Designing a nanobody against a plasmid stabilization protein

The starting design is a nanobody that sits mainly against two helices of a plasmid stabilization protein from Verrucomicrobiaceae. Its CDR2 covers one helix, while CDR3 reaches the other and a neighboring strand.

Target: MLPAVFHQEAIQELEEAVVWYAERSPRVAARFQEAIEAGVRSAQEHPERHAFLRQTGKRAVRLDRYPYLIVYEQHPGHIWINAIAHEKRHPDYWLGREL

Starting nanobody: QVQLVESGGGLVQAGGSLRLSCAASGIIFSTILTGWYRQAPGKERELVAGITSIKGRTYYADSVKGRFTISRDNAKNTVYLQMNSLKPEDTAVYYCAALSYGGILRTYWGQGTQVTVSS

Predicted starting complex, target first:
Amino acid sequence: MLPAVFHQEAIQELEEAVVWYAERSPRVAARFQEAIEAGVRSAQEHPERHAFLRQTGKRAVRLDRYPYLIVYEQHPGHIWINAIAHEKRHPDYWLGREL
Amino acid sequence: QVQLVESGGGLVQAGGSLRLSCAASGIIFSTILTGWYRQAPGKERELVAGITSIKGRTYYADSVKGRFTISRDNAKNTVYLQMNSLKPEDTAVYYCAALSYGGILRTYWGQGTQVTVSS
Repeated sequence: MLPAVFHQEAIQELEEAVVWYAERSPRVAARFQEAIEAGVRSAQEHPERHAFLRQTGKRAVRLDRYPYLIVYEQHPGHIWINAIAHEKRHPDYWLGREL
Repeated sequence: QVQLVESGGGLVQAGGSLRLSCAASGIIFSTILTGWYRQAPGKERELVAGITSIKGRTYYADSVKGRFTISRDNAKNTVYLQMNSLKPEDTAVYYCAALSYGGILRTYWGQGTQVTVSS
């Protein structure tokens, strides 16, 4: 299992999403957090398994029950989490993130 | 080695107050999402309160809003839950939790502290 390294803005996006869900339903926020954990673990265990997004050299895990993508890159020895992105947002805002 | 150690639980009369503490070691609190959960016998563990790492935003279960306050002290690597106006329905084991963003993304749990609210 490869270690994961989060871009600071991806952490902010994850936390903003958790708060958004928690303000509506704390139970849903807890389940969203669990879904993120599982999605990141899947990328750590099988980094080549997930499809490339827009031929950017970046892959994404799509969450089943939430409109979010975990955007990552595989590097030797680790994965880089570029974004926790709402699927309706245009990817331009995170394409230039470098770790 | 990540460790979360809760303290401050106990027996209290309805209407009373308790303050729970969760001291963390092996992790930098300024880079984790922390919260309190509780589990009463025969029930699922439920989120009580959370506080974010970057902006310190707080959120609460509806059943505790206005009565409980979560806070953190990054210098002490400690998160707190101030519980006021306690009710018998608040009786549960309370767990501190921390979602770590480094290495393996994982939620760490403390061992829990019993809170019992008597009528």

No binder here has been made or assayed; structures and outcomes alike are computed. Numbering runs sequentially along each chain, without an antibody scheme. Mutations are always in the binder, and each mutant is built on and compared with the template, the best design so far.

Mutant 1. Problem: T52 in CDR2 packs against target E15, and T107 in CDR3 hydrogen-bonds to target E37. Is the T52H/T107N variant predicted to lose affinity? Solution: Yes, a great deal. H52 bonds to target E15 and touches E16, while N107 switches to target Q33. Binder I54 loses its backbone bond to E15, suggesting that the ring displaces CDR2.

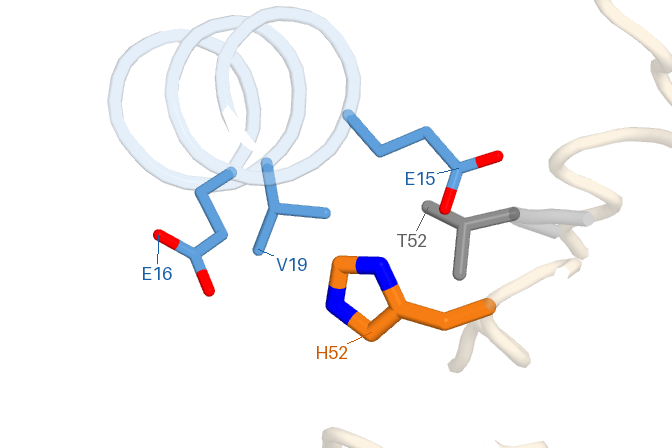
T52H near target E15, E16 and V19, with the old side chain gray, the new one orange and target residues blue. Each close-up shows one of several predicted models, with close polar atoms joined by dashes; a bond that most other predictions lack is treated as absent in the text.

Mutant 2. Problem: Y101 in CDR3 lies against target I11, L14 and E15 and hydrogen-bonds to E15, while T107 bonds to target E37. What is the expected outcome of Y101W/T107N? Solution: Probably diminished binding. W101 shifts toward target A4, V5 and F6, and N107 keeps the E37 bond. Target E15 loses hydrogen bonds from binder positions 53 and 101, though neither mutation can be blamed alone.

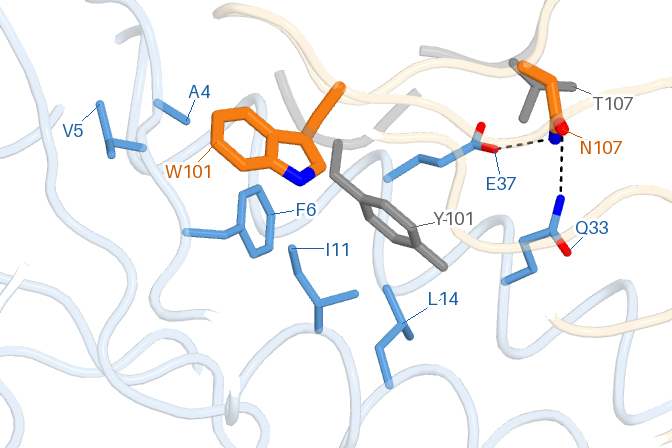
Y101W and T107N with target A4, V5, F6, I11, L14, Q33 and E37.

Mutant 3. Problem: T52 and Y101 both contact target E15. Is T52Y/Y101W likely to harm binding? Solution: Yes, the predicted harm is severe. No reliable bound arrangement emerges. Both mutants that enlarge position 52 fare very poorly, hinting at limited room there.

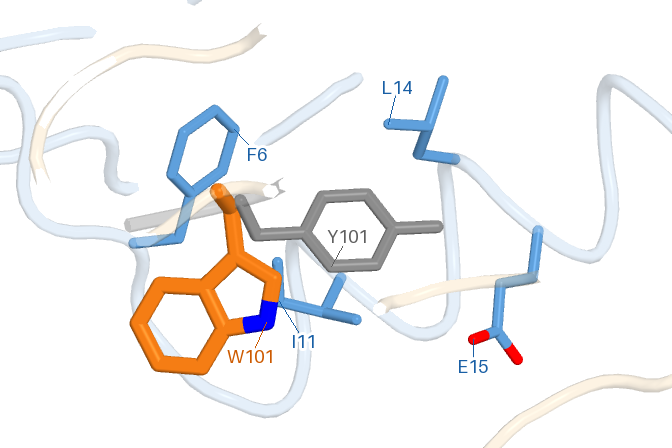
Y101W with target F6, I11, L14 and E15.

Mutant 4. Problem: R57 in CDR2 touches target V19 and forms a salt bridge with E23, while Y101 bonds to target E15. Is R57L/Y101F predicted to lose affinity? Solution: No, affinity is about preserved. L57 retains target V19, F101 settles against target F6 and I11, and binder I32 gains target I11 and L14. This hydrophobic packing may offset the lost polar contacts.

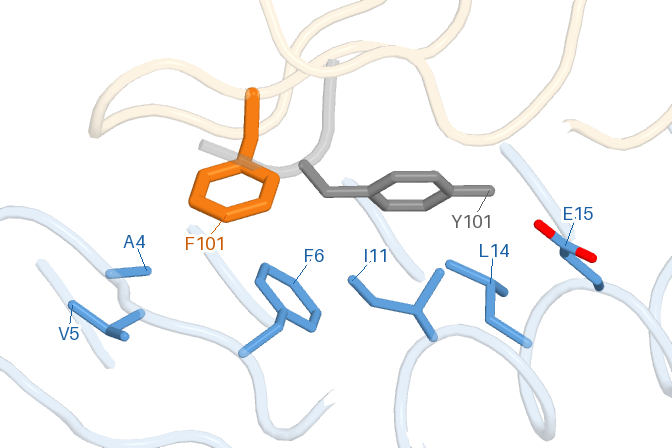
Y101F with target A4, V5, F6, I11, L14 and E15.

Mutant 5. Problem: Y59 in CDR2 covers target V18, V19 and A22. In CDR3, L99 rests on target Q33 and E37, and I104 on target M1. What is the expected outcome of Y59D/L99G/I104M? Solution: Probably greatly diminished binding. The model finds no convincing placement. Putting a charge against a hydrophobic patch and removing a packing side chain could both contribute.

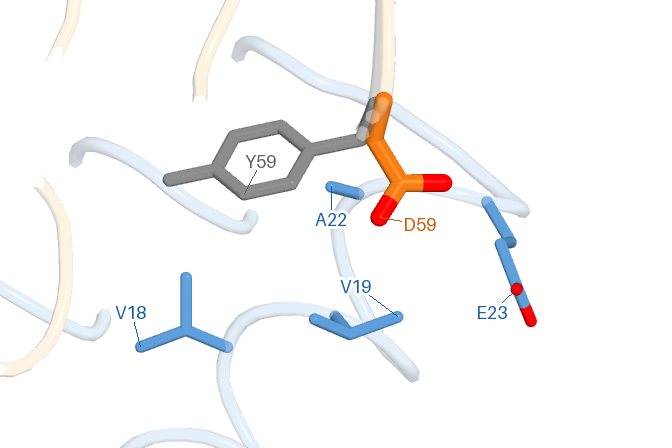
Y59D, overlaid on the template's pose, with target V18, V19, A22 and E23.

Mutant 6. Problem: K55 in CDR2 forms a salt bridge with target E16, and I104 touches target M1. Is K55G/I104V likely to harm binding? Solution: No, it is likely neutral. V104 still reaches target M1, while G55 makes no lasting contact. The salt bridge seems dispensable, as exposed ones often are.

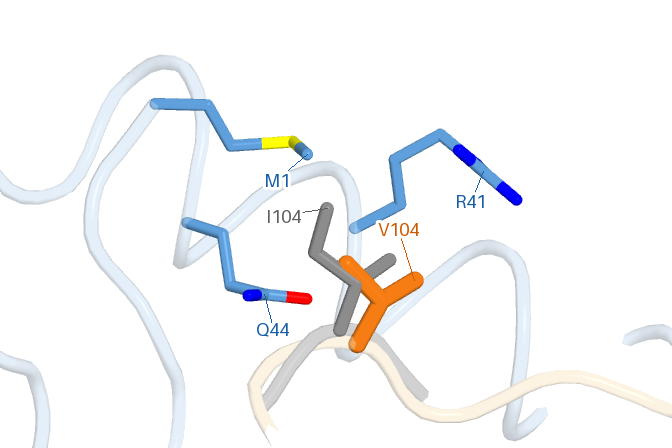
I104V with target M1, R41 and Q44.

Mutant 7. Problem: L33 in CDR1 packs against target V18, and Y101 against target I11, L14 and E15. Is L33N/Y101R predicted to lose affinity? Solution: No, it gains affinity and becomes the template. N33 hydrogen-bonds to target Q33, R101 lies along target F6 and I11, and binder I32 gains target I11 and L14. Mutant 4 repacks similarly without benefit, so the new bond may help, although neither mutation is tested alone.

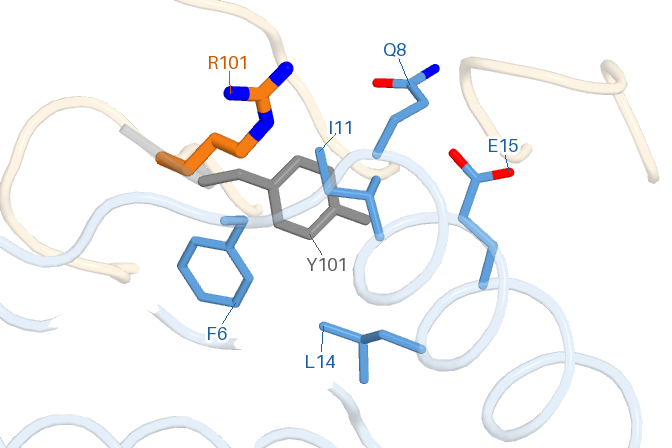
Y101R with target F6, Q8, I11, L14 and E15.

Mutant 8. Problem: Binder N33 bonds to target Q33, and R101 contacts target F6 and I11. What is the expected outcome of N33Q/R101F? Solution: Probably weaker binding. The new glutamine keeps the bond and adds target V18, so that bond alone is evidently insufficient. F101 touches target A4 and F6, but both it and binder I32 lose target I11, a possible cost.

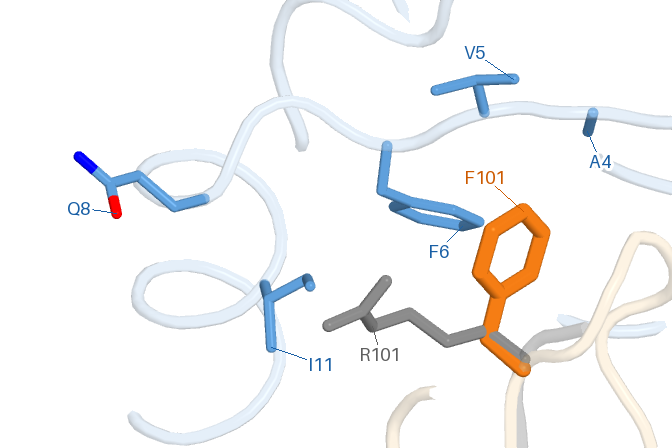
R101F with target A4, V5, F6, Q8 and I11.

Mutant 9. Problem: N33 bonds to target Q33, Y59 covers target V19 and A22, and L105 in CDR3 nestles among target F6, I36, E37 and V40. Is N33H/Y59M/L105D likely to harm binding? Solution: Yes, very likely to a large degree. No dependable complex is predicted. D105 is a natural suspect, since it would bury negative charge in a greasy pocket beside a glutamate, but the other mutations may share the blame.

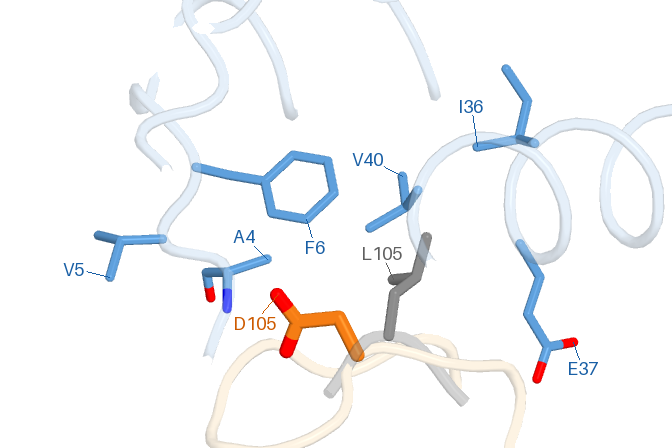
L105D with target A4, V5, F6, I36, E37 and V40.

Mutant 10. Problem: In CDR1, I32 packs against target I11 and L14, and N33 bonds to target Q33. Is I32N/N33L predicted to lose affinity? Solution: Yes, affinity falls. N32 only grazes target E15, and L33 returns to target V18. Giving up both hydrophobic packing and a hydrogen bond plausibly explains the decline.

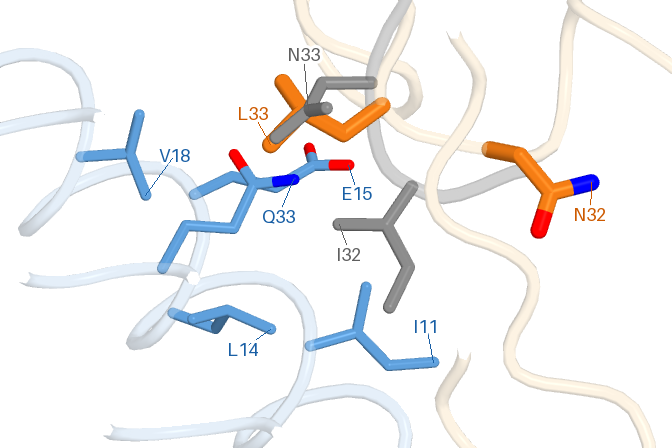
I32N and N33L with target I11, L14, E15, V18 and Q33.

Mutant 11. Problem: L99 contacts target Q33 and E37, T107 bonds to E37, and the backbone of G103 in CDR3 bonds to target A4 and Q44. What is the expected outcome of L99M/G103F/T107M? Solution: Probably reduced binding. F103 touches target M1 and P3 and keeps Q44, but loses the backbone pairing with A4. M99 retains only target Q33, and M107 forms no hydrogen bonds. The added packing apparently cannot replace these anchors.

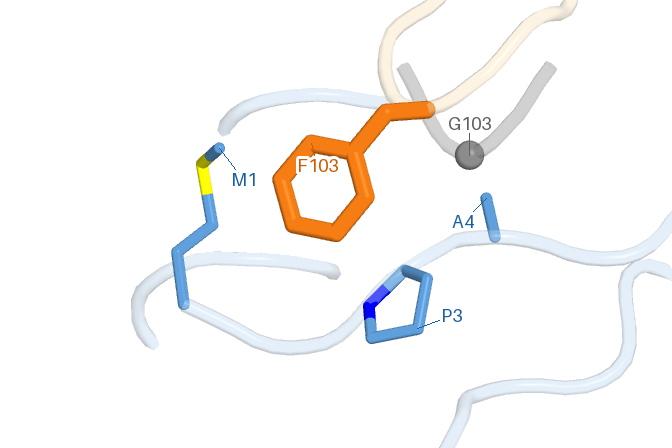
G103F with target M1, P3 and A4.

Mutant 12. Problem: In CDR2, S53 and I54 make backbone bonds to target E15, and I54 also packs on target I11, Q12 and E15. S100 in CDR3 has no stable contact. Is S53T/I54T/S100H likely to harm binding? Solution: No, it is likely beneficial, and this becomes the template. Both backbone bonds persist, and T54 adds a side-chain bond to target E15, although binder T52 loses one. H100 stays out of contact. A hydroxyl suits the carboxylate, but the credit cannot be divided.

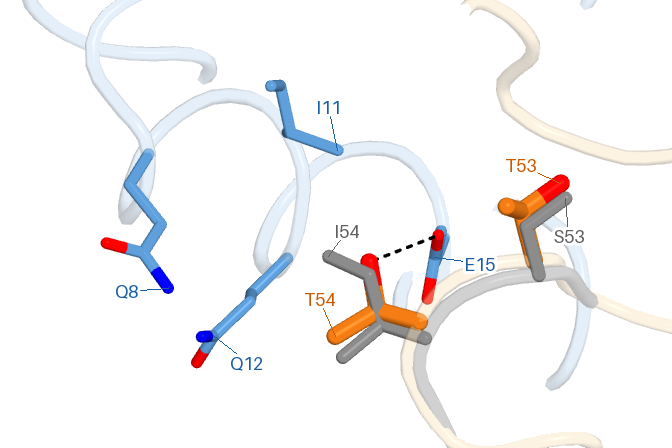
S53T and I54T with target Q8, I11, Q12 and E15.

Mutant 13. Problem: T53 bonds to target E15 through its backbone, R57 contacts target V19 and E23, and H100 has no steady partner. Is T53S/R57S/H100N predicted to lose affinity? Solution: Yes, affinity drops. S53 adds a bond to target E15 and N100 remains unengaged, while S57 loses the salt bridge and scarcely reaches target V19. Since leucine is tolerated at 57 in mutant 4, lost packing may matter more than lost charge.

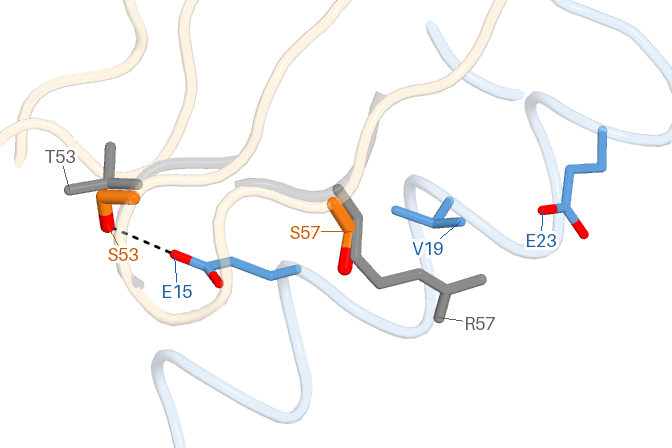
T53S and R57S with target E15, V19 and E23.

Mutant 14. Problem: Neither F29 in CDR1 nor G102 in CDR3 consistently touches the target. What is the expected outcome of F29D/G102F? Solution: Probably improved binding, making this the template. Neither new residue engages the target. Binder R57 gains a salt bridge with target E16, while binder I32 and I104 lose target I11 and M1, respectively. The contacts offer no clear explanation; the loops may be affected indirectly.

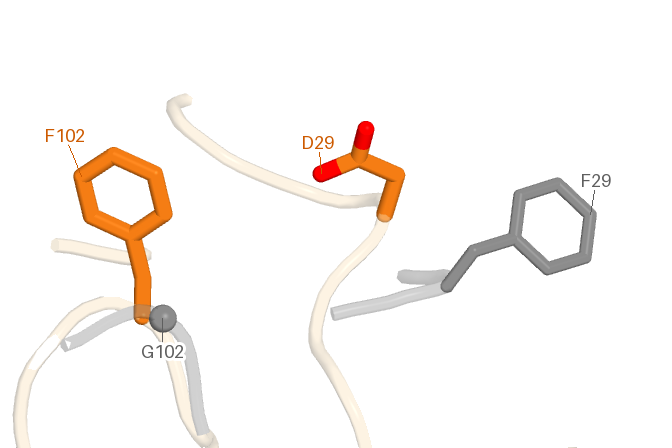
F29D and G102F, with no target residue near enough to draw.

Mutant 15. Problem: R101 lies on target F6 and I11, and L105 sits among target F6, I36, E37 and V40. Is R101K/L105W likely to harm binding? Solution: Yes, the predicted loss is large. W105 keeps those neighbors and adds target L14, but K101 loses target F6 and binder R57 loses target E16. Tryptophan may overfill the pocket, though the lysine could also contribute.

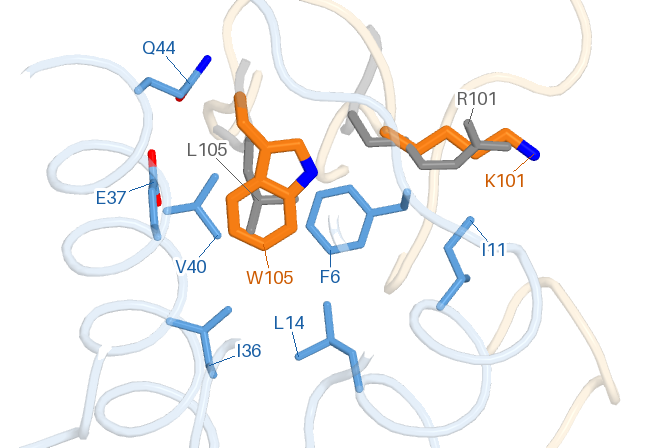
R101K and L105W with target F6, I11, L14, I36, E37, V40 and Q44.

Mutant 16. Problem: T52 touches target E15, R57 contacts target E16, V19 and E23, and L99 rests on target Q33 and E37. Is T52Y/R57K/L99S predicted to lose affinity? Solution: Yes, sharply. No trustworthy binding geometry appears. Crowding at 52 again fits, as does lost packing at 99.

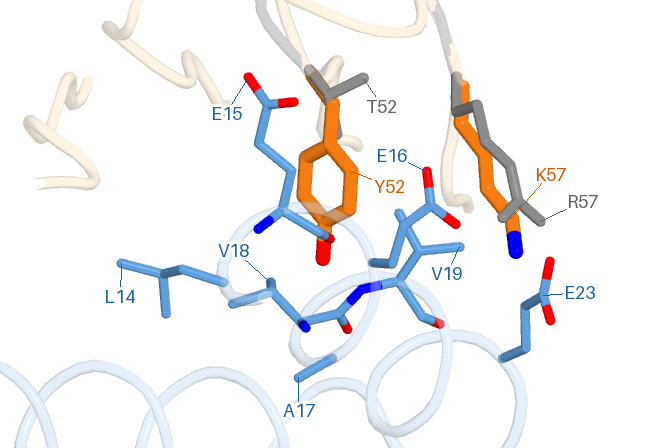
T52Y and R57K, overlaid on the template's pose, with target L14, E15, E16, A17, V18, V19 and E23.

The best design is mutant 14, which carries F29D, L33N, S53T, I54T, S100H, Y101R and G102F. Its interface is modelled confidently, and it is predicted to bind far better than the start.

Final nanobody: QVQLVESGGGLVQAGGSLRLSCAASGIIDSTINTGWYRQAPGKERELVAGITTTKGRTYYADSVKGRFTISRDNAKNTVYLQMNSLKPEDTAVYYCAALHRFGILRTYWGQGTQVTVSS

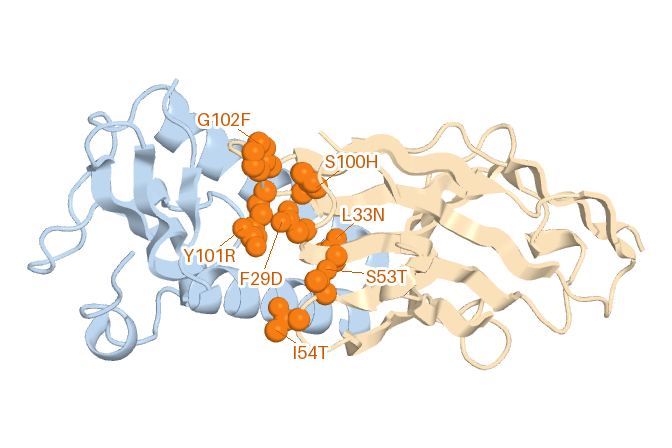
The final complex, with the target pale blue, the binder pale orange and side chains that differ from the start as orange spheres.

The predictions favor small hydroxyl-bearing residues at binder positions 52 to 54 around target E15, a long side chain at 57 over target V19, and tyrosine at 59 over target V19 and A22. They favor binder I32 beside N33, which bonds to target Q33, and arginine at 101 along target F6 and I11. Elsewhere in CDR3, they favor L99 against target Q33 and E37, G103 paired with target A4, L105 in the hydrophobic pocket, and T107 bonded to target E37. Because mutations come in groups, these preferences are inferences. The changes to avoid appear to be rings at 52, charge or extra bulk at 105, and short side chains at 57, 59 or 99.